The chemical problem at this site is that hydrophobic side chains and acidic ones share the same stretch of helices and loops. A binder has to cover the greasy parts while leaving nearby carboxylates and backbone groups with water or a hydrogen-bonding partner. The target is a GspG C-terminal domain-containing protein (type II secretion system) from Planctomycetia, and the binder is an antibody Fv. Nothing here is measured: all structures and outcomes are computed predictions.

Target sequence: MLLLLAVSPGCNKYDYVLAQTNNLRAISLACQLYHSSYGTYPEELIEPELAPFLGGDFTLLVDEWGNSVNYQVTEKGFVLSSPGPDGESGTDDDIHMTHPEPDQ

Starting Fv: VH: EVQLQESGPSLVKPSQTLSLTCSVTGDSKSRNYWSWIRKFPGNKLEYMGYILYSGSTDYHPSLKSRISITRDTSKNQHYLQLSSVTTEDTATYYCANLNRYYWGEGTLVTVSA VL: DIVLTQSPATLSVTPGDSVSLSCRASQSIKLFLHWYQQKSHESPRLLIKYASKLESGIPSRFSGSGSGTDFTLSINSVETEDFGMYFCQQFRKVLSTFGGGTKLEIK

Numbering is sequential along each chain. HC and LC mark the binder's heavy and light chains, and residues without a chain label belong to the target.

At the start, HC CDR-H1 reaches Y38, T40 and P48, while CDR-H2 sits against P48 and E49. LC CDR-L1 covers a nonpolar patch running from I46 to V62, and in CDR-L3, LC R92 forms a salt bridge with D57 and a backbone hydrogen bond with F58. This design is the best so far until a mutant beats it.

First up is LC F91H, a large regression in predicted binding. The CDR-L3 phenylalanine rests against I46, and with histidine the complex cannot be modelled reliably. A smaller, polar ring is probably a poor partner for that aliphatic side chain.

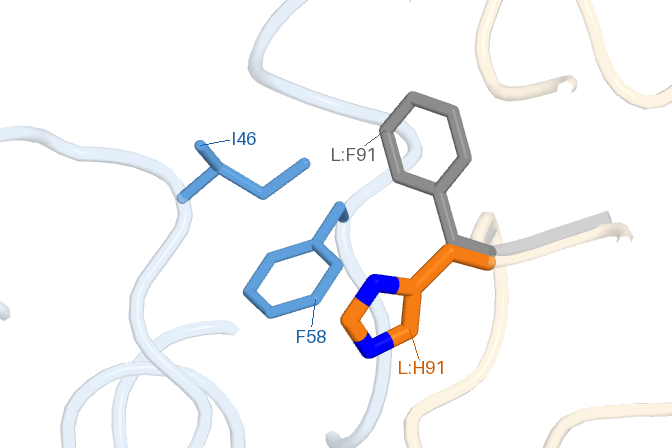
LC F91H near I46 and F58, with the old side chain gray, the new one orange and target residues blue. Here and below, any dashes link polar atoms that lie close in one sampled model; the discussion ignores those that don't recur across predictions.

The HC Y33W mutant is predicted to bind much less tightly than the best design so far. The CDR-H1 tyrosine lies against P48, and tryptophan gives no dependable binding geometry. Aromatic rings generally suit proline, so the larger indole may simply not fit.

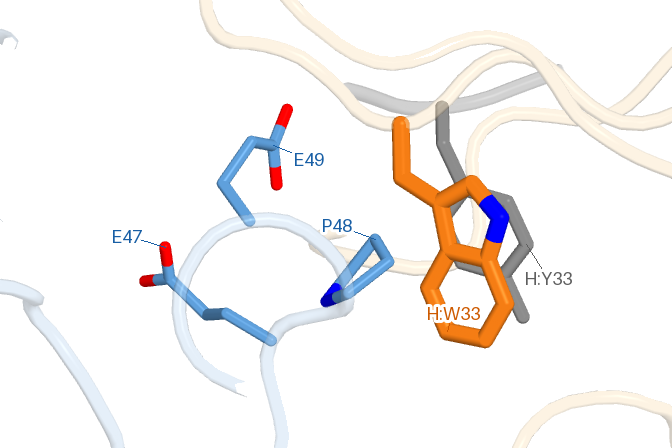
HC Y33W with target E47, P48 and E49.

Against the same benchmark, HC S54T ranks lower for predicted binding. This CDR-H2 serine hydrogen-bonds to E49 through its backbone. Threonine has that backbone too, but its branching could disturb the loop. The mutant's placement is too uncertain to tell.

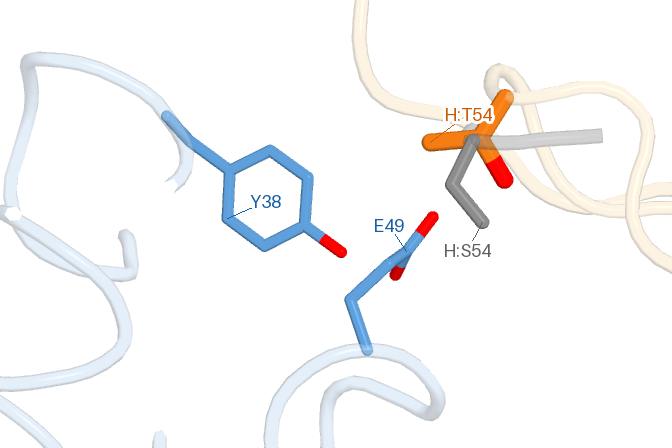
HC S54T with target Y38 and E49.

HC Y33L is predicted to be detrimental. Leucine replaces the ring over P48, and no trustworthy complex emerges. With both a larger aromatic and an aliphatic residue losing, I infer that tyrosine's particular size and flat shape matter here.

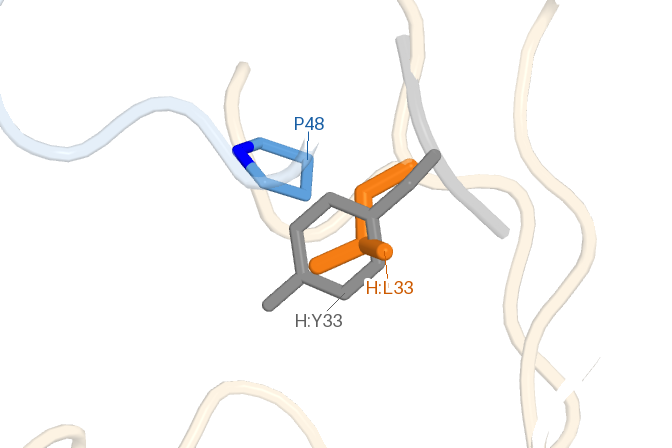
HC Y33L with target P48.

HC R31H leaves the modelled interaction about as strong as before. In CDR-H1, arginine leans on Y38 and hydrogen-bonds to its backbone and to T40. Histidine keeps only the packing against Y38, suggesting that those hydrogen bonds add little. The mutation is not kept.

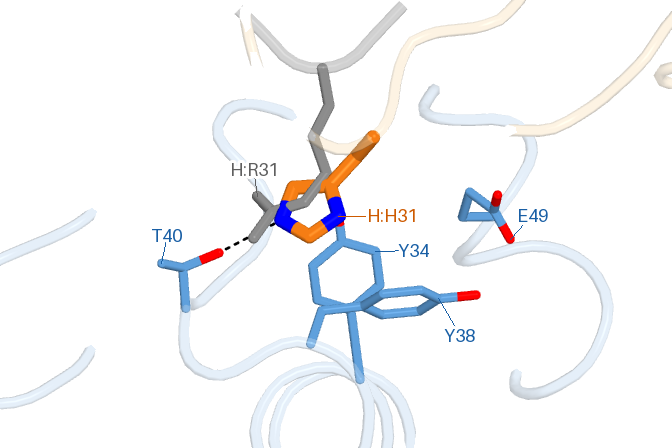
HC R31H among target Y34, Y38, T40 and E49.

Next is HC R31I/LC K30V, a big step backward in the prediction, with no reliable docking. Besides the arginine, this removes a CDR-L1 lysine that touches V62 and hydrogen-bonds to the backbone of T59 and V62. Neither branched hydrocarbon can make side-chain hydrogen bonds, but the pair doesn't reveal which mutation costs more.

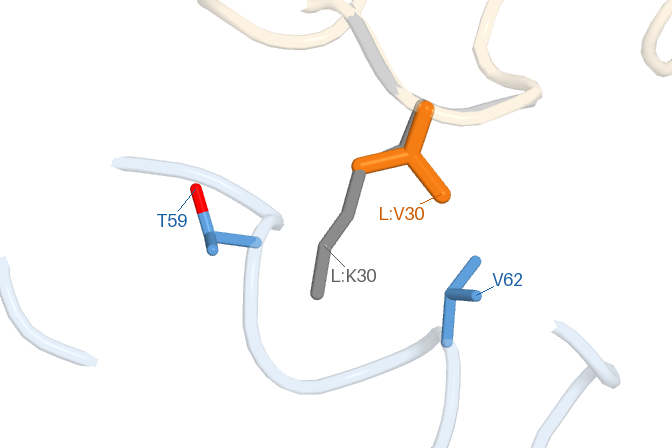
LC K30V with target T59 and V62, the mutant overlaid on the earlier design's position.

With LC F32W, the complex is expected to be far weaker. This CDR-L1 phenylalanine nestles among I46, F58, L61 and V62, whereas the tryptophan mutant has no convincing placement. The likely explanation is a snug hydrophobic site with no room for a second ring.

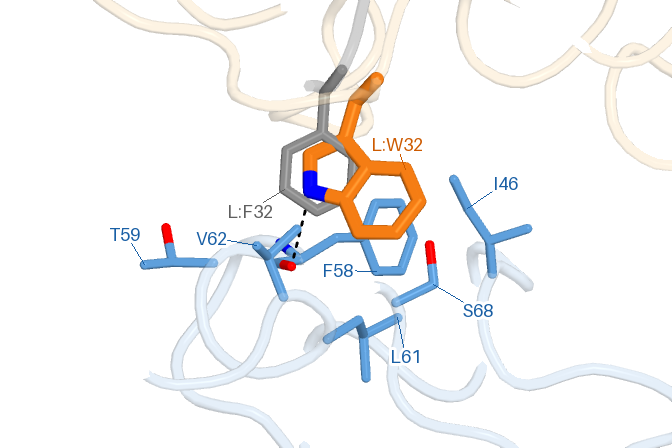
LC F32W among target I46, F58, T59, L61, V62 and S68.

HC L52Q/LC F91E ranks far below the best design so far for predicted binding. The leucine lies against P48 and E49, the phenylalanine against I46, and their replacements yield no credible complex. Both mutations put polar groups where hydrocarbon meets the target, so either or both could be responsible.

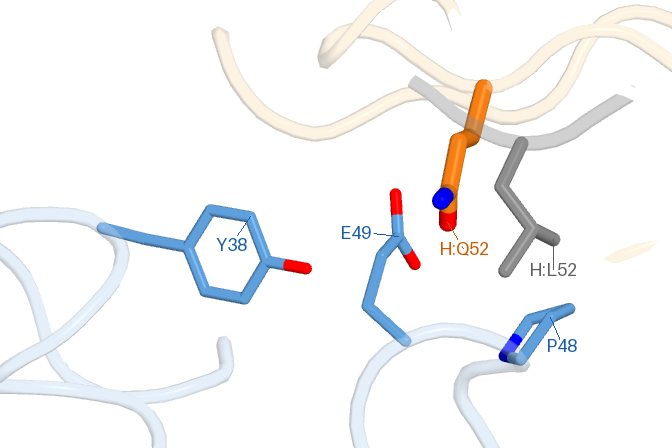
HC L52Q with target Y38, P48 and E49.

LC V94L is predicted to benefit binding. In CDR-L3, valine touches P48 and F58. Leucine keeps P48, trades F58 for A51 and gains a backbone-to-backbone hydrogen bond with G56. Elsewhere, HC L52 picks up P52 and HC N99 picks up P48. The longer side chain seems to seat the Fv better along this helical stretch, and the mutant becomes the best design so far.

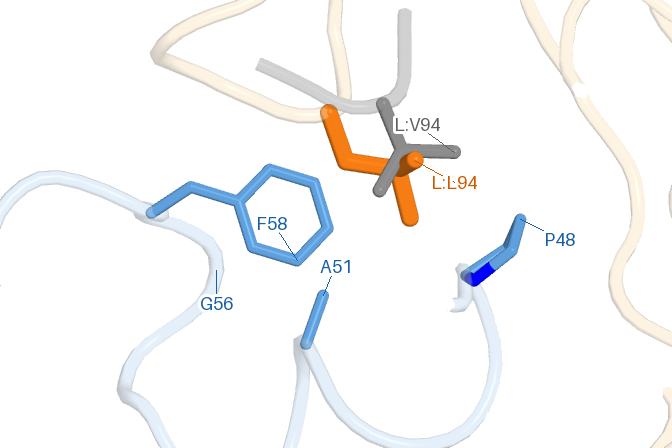
LC V94L with target P48, A51, G56 and F58.

LC L31I strengthens the modelled interaction and is carried forward with LC V94L. Both isomers touch V62. Nearby, LC K30 gains a hydrogen bond to T59 while LC R92 loses one, and LC F32 and LC F91 come away from I46. These mixed changes don't clearly explain the gain.

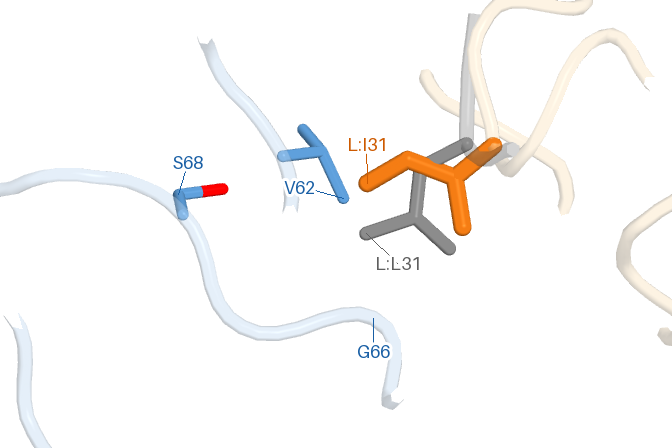
LC L31I with target V62, G66 and S68.

LC K93S comes out as a regression in predicted binding. The CDR-L3 lysine lies along D57, which serine hardly reaches. LC F32 regains I46 and LC F91 meets F58, but HC L52 loses P52 and LC K30 loses its added hydrogen bond to T59. A long, positive side chain plausibly suits this acidic spot, even without a modelled salt bridge.

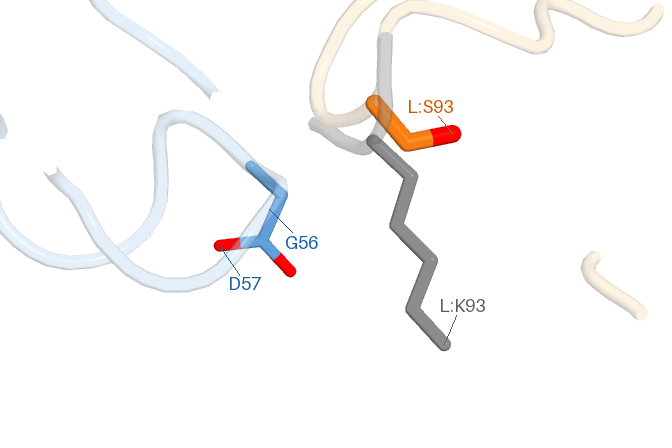
LC K93S with target G56 and D57.

The HC N99Y/LC I29L mutant is predicted to bind more tightly than the best design so far, and takes its place. In CDR-H3, asparagine touches only P48 at this stage, while tyrosine spans I46, P48 and F58. LC F32 also recovers I46, though LC Y50 leaves it and HC S54 loses its hydrogen bond to E49. Better hydrophobic coverage is an attractive explanation. However, LC position 29, which has no consistent target contact with either residue, could contribute by shaping CDR-L1, and neither mutation is tested alone.

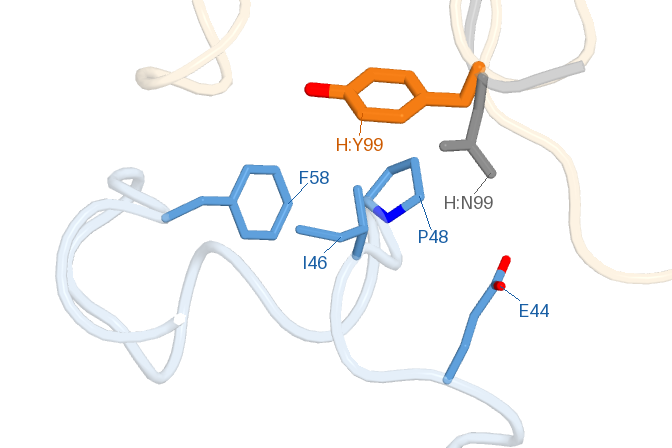
HC N99Y with target E44, I46, P48 and F58.

Benchmarked against that design, HC Y53R ranks about equally for predicted binding and is not kept. Both residues lie against E49 and hydrogen-bond to it through their backbone. Arginine also reaches Y38, but HC R31 loses its packing there and its bond to T40. The new positive charge brings no evident benefit.

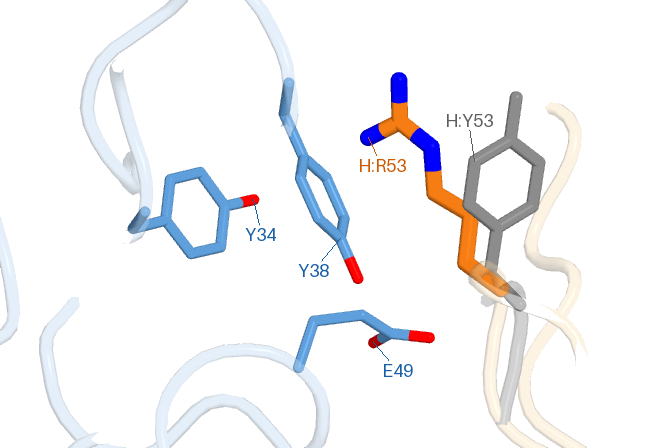
HC Y53R with target Y34, Y38 and E49.

HC L52D is predicted to be strongly detrimental. Leucine now covers P48, E49 and P52, while aspartate only grazes P52, and the backbone hydrogen bond from HC Y53 to E49 disappears. The mutant probably pays twice, by losing hydrophobic contact and by putting negative charge near E49.

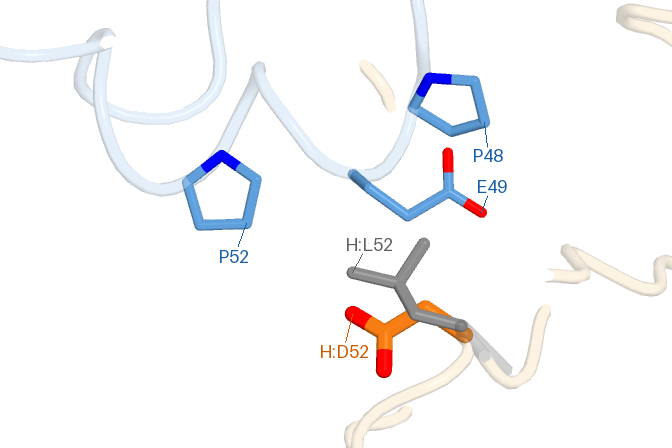
HC L52D with target P48, E49 and P52.

HC Y53L makes little difference to the modelled binding strength and is not kept. Leucine preserves tyrosine's packing and backbone hydrogen bond with E49, although HC R31 loses T40 and LC K30 loses a salt bridge with E64. Three quite different side chains perform alike here, suggesting that the backbone matters most.

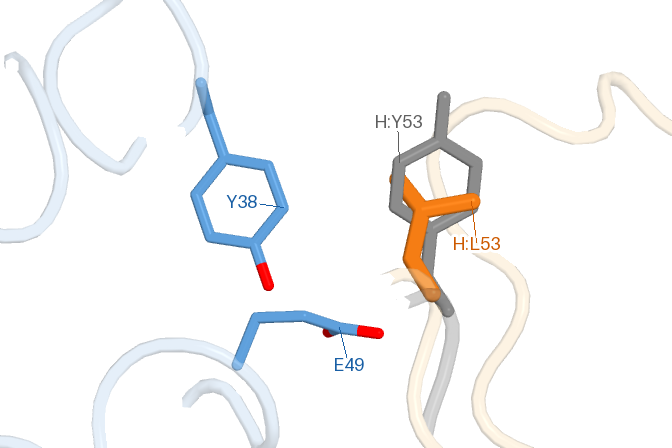
HC Y53L with target Y38 and E49.

The overall best design carries HC N99Y and LC I29L/L31I/V94L. It is predicted to bind far better than the starting Fv, with a confidently modelled interface.

Final Fv: VH: EVQLQESGPSLVKPSQTLSLTCSVTGDSKSRNYWSWIRKFPGNKLEYMGYILYSGSTDYHPSLKSRISITRDTSKNQHYLQLSSVTTEDTATYYCANLYRYYWGEGTLVTVSA VL: DIVLTQSPATLSVTPGDSVSLSCRASQSLKIFLHWYQQKSHESPRLLIKYASKLESGIPSRFSGSGSGTDFTLSINSVETEDFGMYFCQQFRKLLSTFGGGTKLEIK

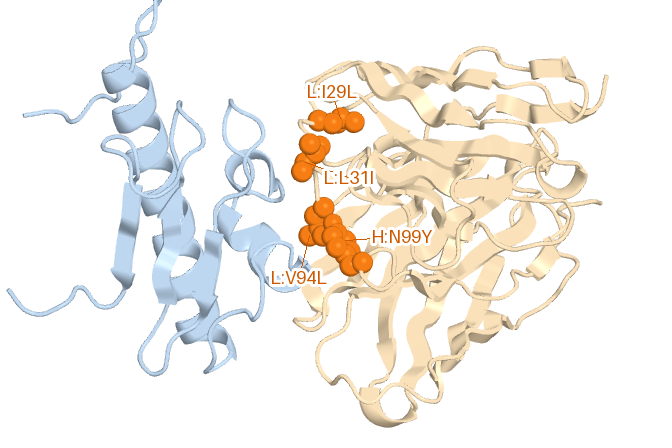
The whole final complex, with the target pale blue, the binder pale orange and side chains that differ from the start as orange spheres.

The predictions favor close-fitting hydrophobic coverage of I46, P48, F58 and V62, extending to A51 and P52. That means tyrosine at HC 33, phenylalanine at LC 32, leucine at HC 52 and LC 94, and isoleucine at LC 31. Tyrosine at HC 99 is favored in combination with leucine at LC 29, and LC 91 does best as phenylalanine among the residues tried.

Around that core, the favored design places long basic side chains near the target's acids: LC R92 and LC K93 at D57, and LC K30 at E64 and the T59/V62 backbone. Backbone hydrogen bonds to E49, G56 and F58 complete the interface. HC 53 tolerates varied side chains, and HC 31 accepts histidine. The predictions argue against tryptophan at HC 33 or LC 32, leucine at HC 33, threonine at HC 54, serine at LC 93, and polar or acidic replacements at HC 52 or LC 91.